Mutations in a minibinder against ribosomal protein L23

The target is L23, a protein of the large (50S) ribosomal subunit, here from a marine metagenome. Its site comprises a strand available for backbone pairing, a neighboring helix with aromatic side chains, and the surrounding loops.

Target sequence: MNVNNQYAFKVDVNSTKREIKKAVEEYFSVEVNKVRVLKVKGKSKRSRFRIKKRPNWKKAYVSLAEGQTIDVGME

Starting binder, 79 residues: GEPPVRVRVRRVGSDQIIIKVLYEGGGPYLDYFIFPASRSIDEIVRMVEAYYYSRARSARLRRIFDRIIRRLRRELREQ

Co-folded model of the target and the binder:
């Protein structure tokens, strides 16, 4: 969900804000204004299939410079 | 047939991979993942599996996610 020109990515737990910014700028040919990150801990989920510990990961919220957007449609 | 899935893997710069996943399962969904290119295929797949299978609420969704993971392994090997 985009809020105030922000875009969310699911990233490696060890990724830095600088690495994320650079990757997004190159992939989408945009200028990134800010990157915010949130760690998401892997939890064991009880299900009918099985219980298994999930790996940790990171959610990155990327804000773009004014007048720029990331194409969220198909290519 | 099964609903379409698309998985694209692209190396960005010298050291990152971006994964684009498009699938339908009650509506069109688009996800992006970013990993260091130094991550092994198994490590990348484990994270992506964890994300999708935590969301597999039906056998139909599980089959869609199985296809995503199979395609992801293929795309990563071709890097």
């Amino acid at each position: 969900m985009n809020v105030n020109n922000q875009y969310a990515f699911k990233v490696d737990v060890n990724s830095t804000k600088r690495e994320i910014k650079k990757a997004v700028e190159e992939y989408f040919s945009v200028e990134v204004n800010k990157v915010r990150v949130l760690k998401v801990k892997g939890k064991s989920k009880r299900s009918r299939f099985r219980i298994k510990k999930r790996p940790n990961w990171k959610k990155a919220y990327v804000s773009l410079a004014e007048g720029q957007t990331i194409d969220v449609g198909m290519e | 047939g099964e609903p379409p899935v698309r998985v694209r893997v692209r190396r960005v710069g010298s050291d990152q991979i971006i994964i684009k996943v498009l699938y339908e399962g009650g509506g069109p969904y688009l996800d992006y993942f970013i990993f260091p290119a130094s991550r092994s295929i198994d490590e990348i797949v484990r994270m992506v599996e964890a994300y999708y299978y935590s969301r597999a609420r039906s056998a139909r969704l599980r089959r869609i996610f199985d296809r995503i993971i199979r395609r992801l392994r293929r795309e990563l090997r071709e890097q």

All structures and changes in binding are computed, and none has been checked by experiment. Each mutant is made from the baseline, the best design so far, and compared with it. Mutated positions belong to the binder, and the residues they contact belong to the target.

1. The first mutant changes L to M at position 22 and M to E at position 47. L22, in the binder's second strand, touches target M74, while M47, in its first helix, rests against P55 and W57. Computed binding goes down sharply, and the mutant is dropped. M22 keeps its contact, but E47 only grazes P55, N56 and W57. A carboxylate probably suits the proline and tryptophan rings poorly.

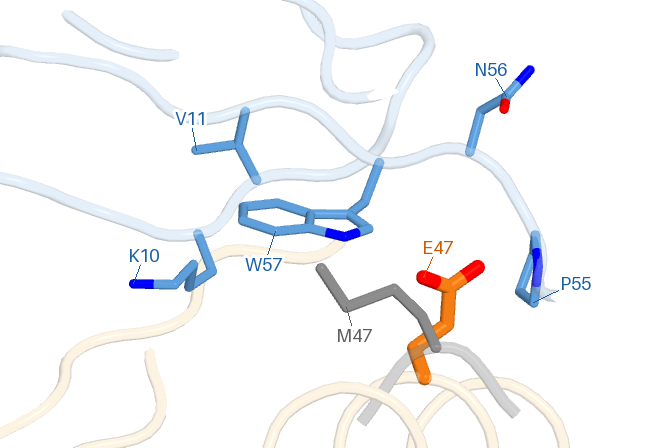
M to E at position 47 near target P55, N56 and W57, with the old side chain gray, the new one orange and target residues blue. Only one of the repeated predictions is pictured each time, with dashes for its possible hydrogen bonds; some don't hold up in repeat predictions, and the text doesn't count them.

2. Y to I at position 32 is paired with M to K at position 47. Y32, in the third strand, contacts target F9 and F28, and M47 covers P55 and W57. The pair is predicted to destabilize the complex greatly. I32 retains the backbone hydrogen bond to K10 but loses F28, while K47 loses P55 and forms a salt bridge with D12. The new charge pair apparently cannot offset the lost packing.

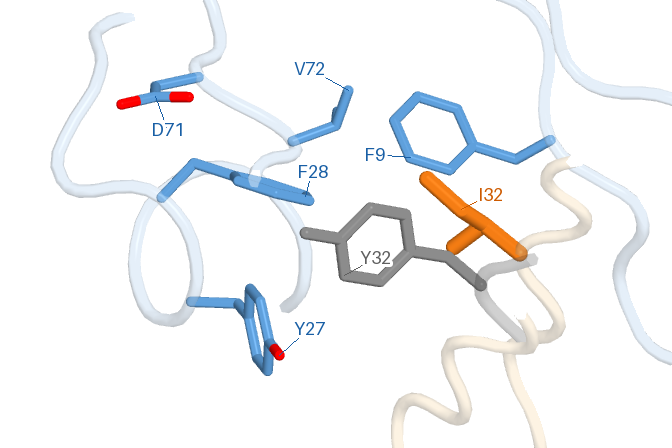
Y to I at position 32, beside target F9, Y27 and F28.

3. This mutant carries I to W at position 18 and M to I at position 47. From the second strand, I18 meets A23 and Y27 on the target helix, while M47 meets P55 and W57. Computed binding goes down steeply. The binder cannot be placed reliably, so crowding by the bulky tryptophan is only a conjecture.

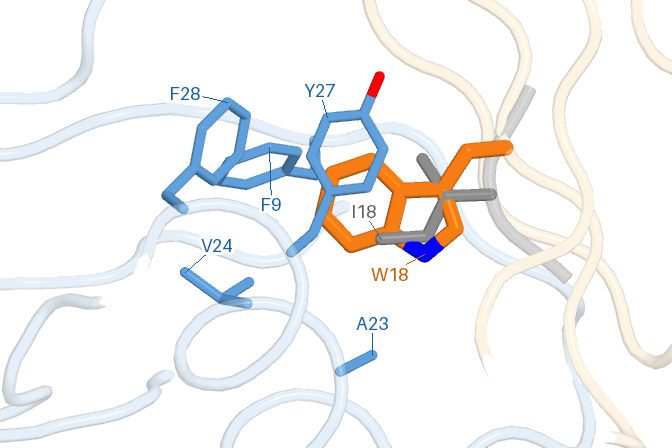
I to W at position 18, with target A23, Y27 and F28.

4. I to L at position 18 accompanies Y to F at position 32. I18 touches target A23 and Y27, and Y32 touches F9 and F28. The combination is predicted to diminish binding and is not kept. L18 trades A23 for F28, while F32 keeps the tyrosine's partners. The missing hydroxyl may matter, but the contacts offer no clear explanation.

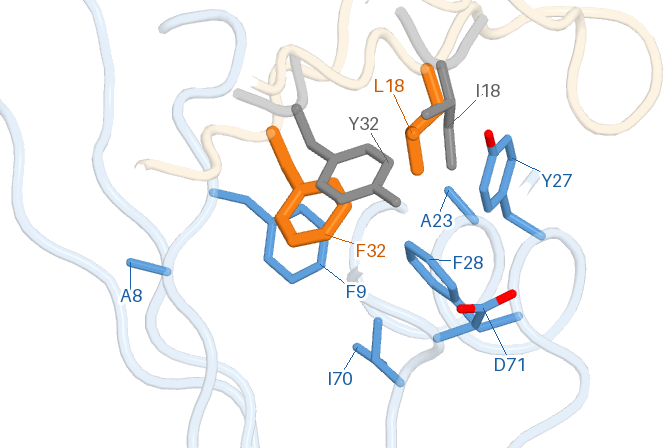
Y to F at position 32 and I to L at position 18, around target F9, A23, Y27 and F28.

5. The mutations are F to Y at position 35 and Y to G at position 51. F35, in the third strand, lies against target D12, and Y51, in the first helix, against K10 and W57. Computed binding is essentially unchanged, and the baseline stays. Y35 adds contact with V11, whereas G51 scarcely reaches the target. Either the ring at position 51 is dispensable or gains elsewhere mask its loss.

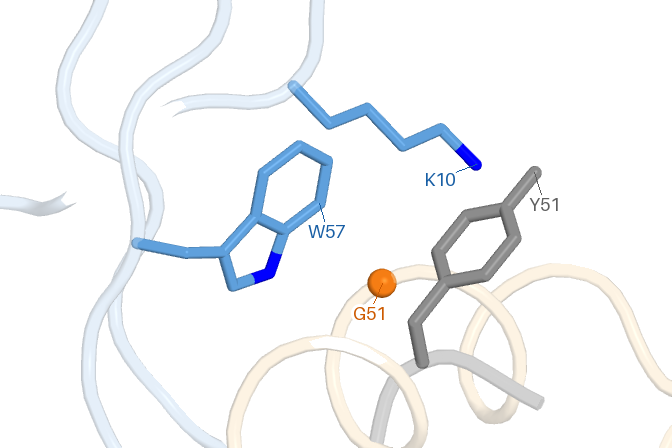
Y to G at position 51, next to target K10 and W57.

6. Y to I at position 32 now comes with M to S at position 47. The tyrosine contacts target F9 and F28, and the methionine P55 and W57. The mutant is predicted to diminish binding severely. I32 again loses F28, and S47 makes no lasting contact. Both smaller side chains probably leave nonpolar surface uncovered, although their effects cannot be separated.

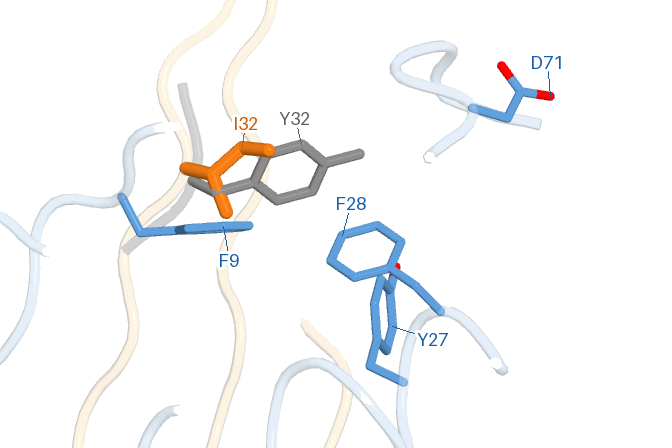
Y to I at position 32, with target F9, F28 and D71.

7. Adjacent third-strand residues change, F to M at position 33 and I to T at position 34. F33 leans on target K10, while I34 touches F9 and V11 and pairs its backbone with K10 and D12. Computed binding goes down by a wide margin, and no dependable bound arrangement emerges. A polar threonine may fit this hydrophobic spot poorly, but there are no contacts to confirm it.

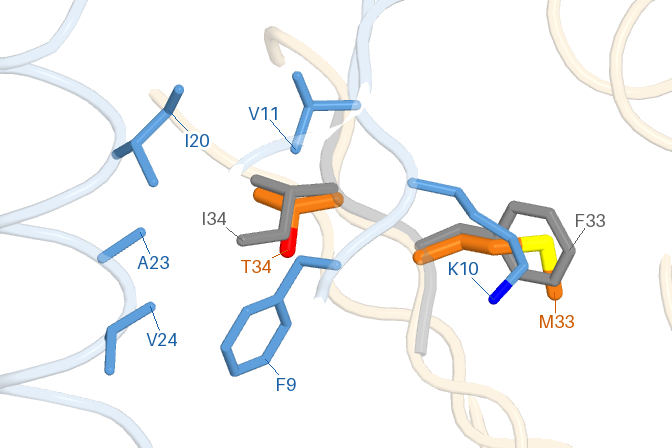
I to T at position 34 and F to M at position 33, laid onto the baseline pose near target F9, K10 and V11.

8. P to K at position 36 is combined with M to H at position 47. P36, in the third strand, touches target D12, and M47 touches P55 and W57. Predicted stability remains about the same, so the starting design is still the baseline. K36 gains a backbone hydrogen bond to D12, contact with N14 and a salt bridge with E19. H47 preserves both of methionine's partners, suggesting that a flat ring can serve here, though the lysine could be hiding a cost.

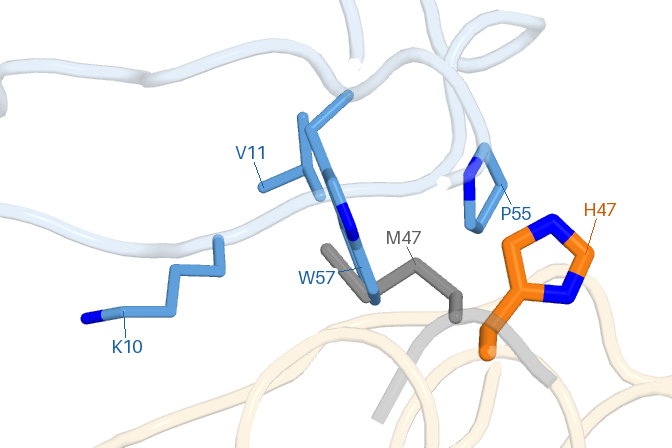
M to H at position 47, beside target P55 and W57.

9. The next mutant has F to N at position 35 and S to W at position 54. F35 contacts target D12, while S54, in the first helix, only brushes R54. The mutations are predicted to destabilize the complex markedly. N35 makes a backbone hydrogen bond to D12, W54 reaches target K43, and the binder shifts, losing contacts with A23 and E26. This loosened hold on the target helix may explain the decline, and either mutation could cause it.

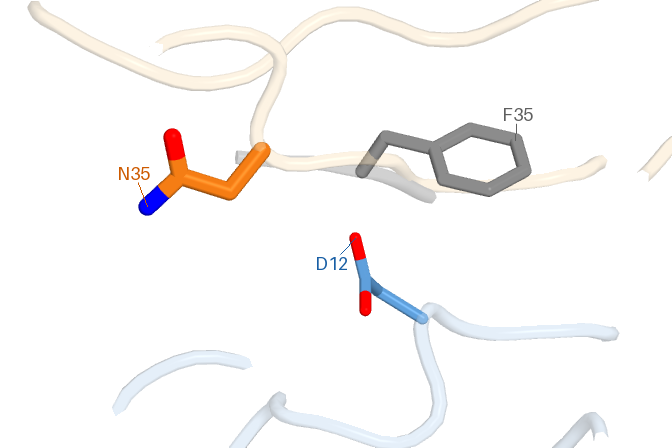
F to N at position 35, next to target D12.

10. G to A at position 13 joins Q to H at position 16. G13, in the loop between the first two strands, hydrogen-bonds through its backbone to target E26, and Q16, in the second strand, touches A23. The pair is predicted to boost binding and becomes the baseline. A13 keeps the bond and adds contact with K22, while H16 leaves A23 to lie against E19 and hydrogen-bond to S15. Broader coverage of the target helix and adjoining loop is a likely reason, with the credit undivided.

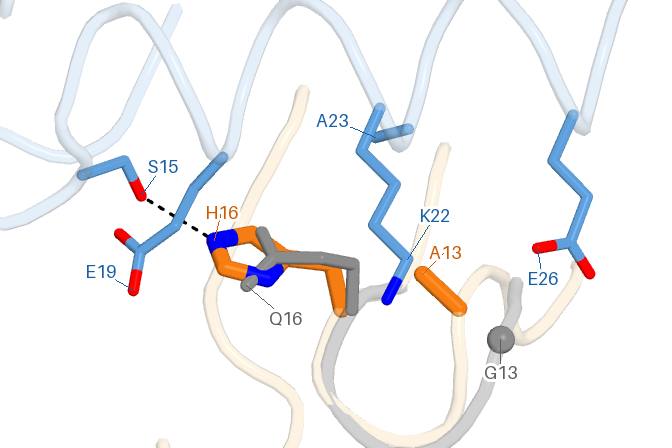
Q to H at position 16 and G to A at position 13, along target S15, E19, K22 and E26.

11. The second strand receives I to L at position 18 and K to V at position 20. I18 contacts target A23 and Y27, whereas K20 hardly reaches Y27. Computed binding goes up, and both mutations are carried forward. L18 meets Y27 and F28, and V20 meets Y27 and M74. Binder R6 also reaches M74, and binder R8 hydrogen-bonds to the backbone of M74 and E75. A more continuous hydrophobic surface probably helps. Because L18 also appears in the less favorable mutant 4, the gain cannot be assigned to leucine alone.

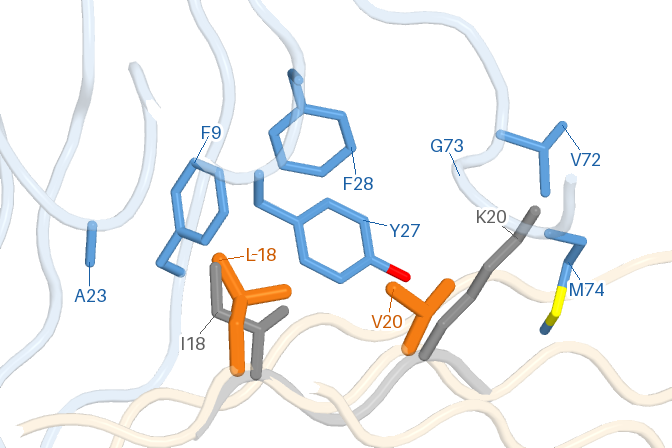
I to L at position 18 and K to V at position 20, facing target Y27, F28 and M74.

12. Y to G at position 29 is tested with M to E at position 47. Y29, in the third strand, has no persistent target contact, while M47 sits on P55 and W57. The mutant is predicted to destabilize the complex substantially. G29 likewise makes no lasting contact, E47 retains only W57, and binder R8 loses its bonds to the target backbone. Glutamate is again suspect, although glycine might also weaken the strand.

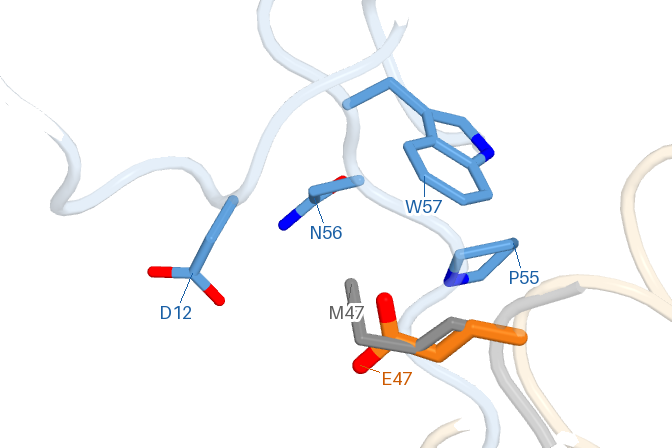
M to E at position 47, near target D12, P55 and W57.

13. Here M to E at position 47 comes with E to R at position 78. M47 contacts target P55 and W57, and E78, in the second helix, has no regular partner on the target. Computed binding goes down sharply. Neither new residue holds a target contact. Since position 78 lies outside the interface before and after, losing the methionine's packing is the likelier cause.

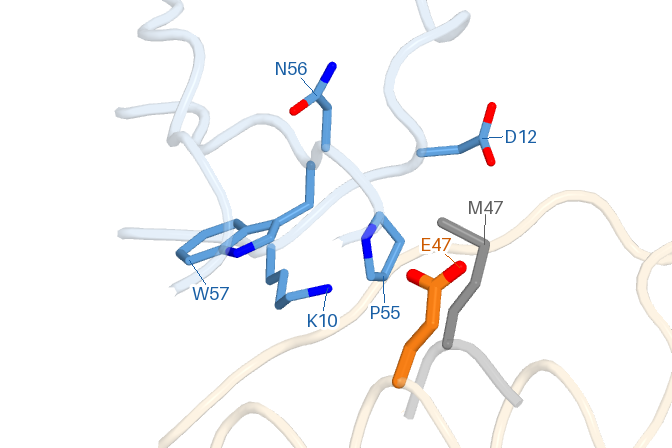
M to E at position 47, among target K10, P55, N56 and W57.

14. This mutant changes R to L at position 11 and F to K at position 35. R11, in the first strand, skims target E26, and F35 rests on W57 in this baseline. The pair is predicted to diminish binding greatly. The binder's placement is too uncertain to assign contacts. Together with mutants 5 and 9, the result is consistent with a preference for an aromatic ring at position 35.

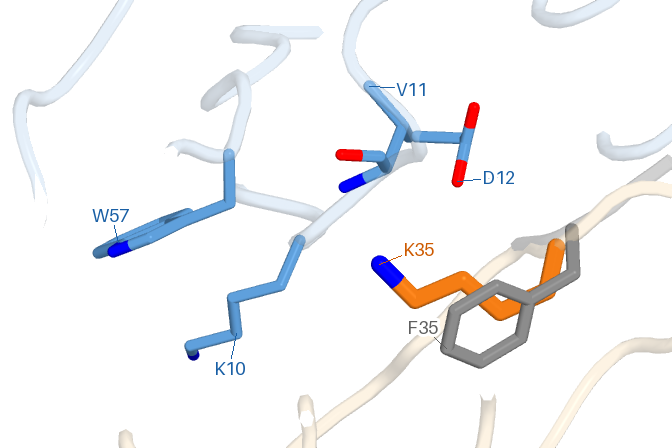
F to K at position 35, with target V11, D12 and W57.

15. A to S at position 13 accompanies I to V at position 34. A13 contacts target K22 and bonds to E26, while I34 now touches F9, V11 and A23. Computed binding goes down, leaving the baseline in place. Their backbone hydrogen bonds survive, but S13 loses K22 and V34 loses F9 and A23. Side-chain packing therefore seems to matter even when strand pairing is intact.

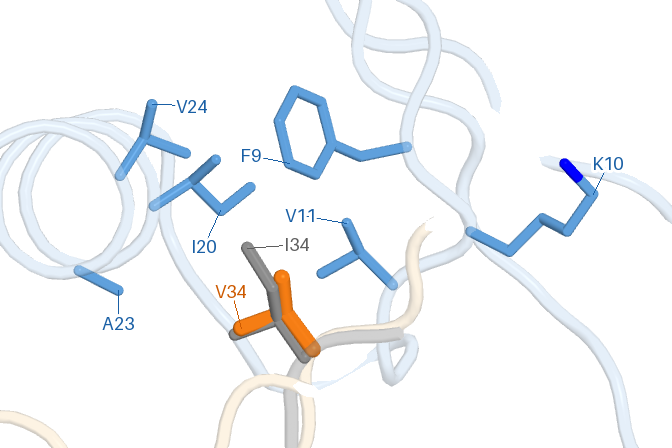
I to V at position 34, beside target F9, V11 and A23.

16. V to Y at position 12 is paired with I to M at position 34. V12, in the first strand, contacts target A23, E26 and Y27, and I34 contacts F9, V11 and A23. The mutant is predicted to destabilize the complex strongly and is discarded. Y12 loses A23, M34 adds V24, and binder R8 loses its bonds to M74 and E75. The bulkier tyrosine or the more flexible methionine may disturb the fit, though the contacts do not readily explain so large a decline.

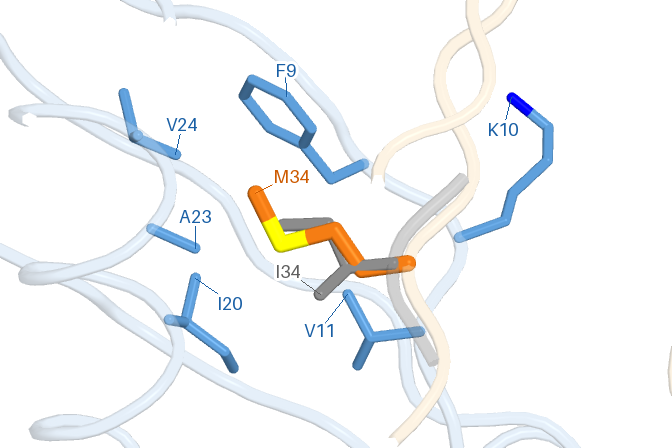
I to M at position 34, near target F9, V11, A23 and V24.

The best design overall is mutant 11, which is predicted to bind better than the start and has a confidently modeled interface. It carries G to A at position 13, Q to H at position 16, I to L at position 18 and K to V at position 20.

Final sequence: GEPPVRVRVRRVASDHILIVVLYEGGGPYLDYFIFPASRSIDEIVRMVEAYYYSRARSARLRRIFDRIIRRLRRELREQ

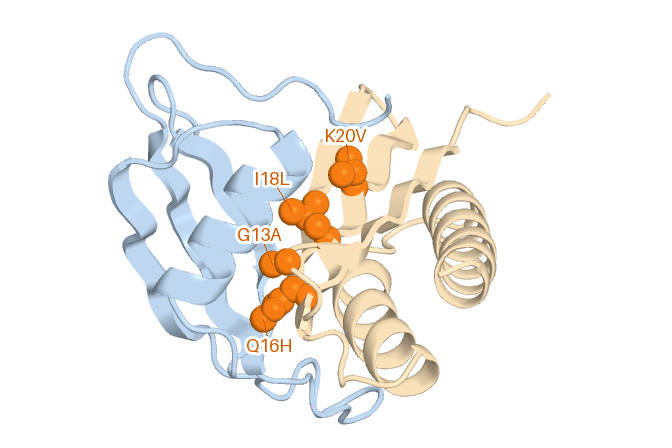
The final complex, with the target pale blue, the binder pale orange and side chains that differ from the start as orange spheres.

The predictions favor a binder whose third strand pairs with the target backbone at K10 and D12, flanked by salt bridges from binder D31 and R39. Side-chain preferences are inferred, since every mutation comes with another. They point to tyrosine at position 32 against target F9 and F28, isoleucine at 34 against F9, V11 and A23, and an aromatic ring at 35. Position 47 should cover P55 and W57, with methionine or possibly histidine. Along the target helix and nearby loops, the favored set is valine at 12, alanine at 13, histidine at 16, and modest hydrophobic residues, leucine and valine, at 18 and 20. The predictions argue against charged or very small residues at 47, giving up the ring at 32 or 35, replacing isoleucine at 34, and placing bulky aromatics at 12 or 18.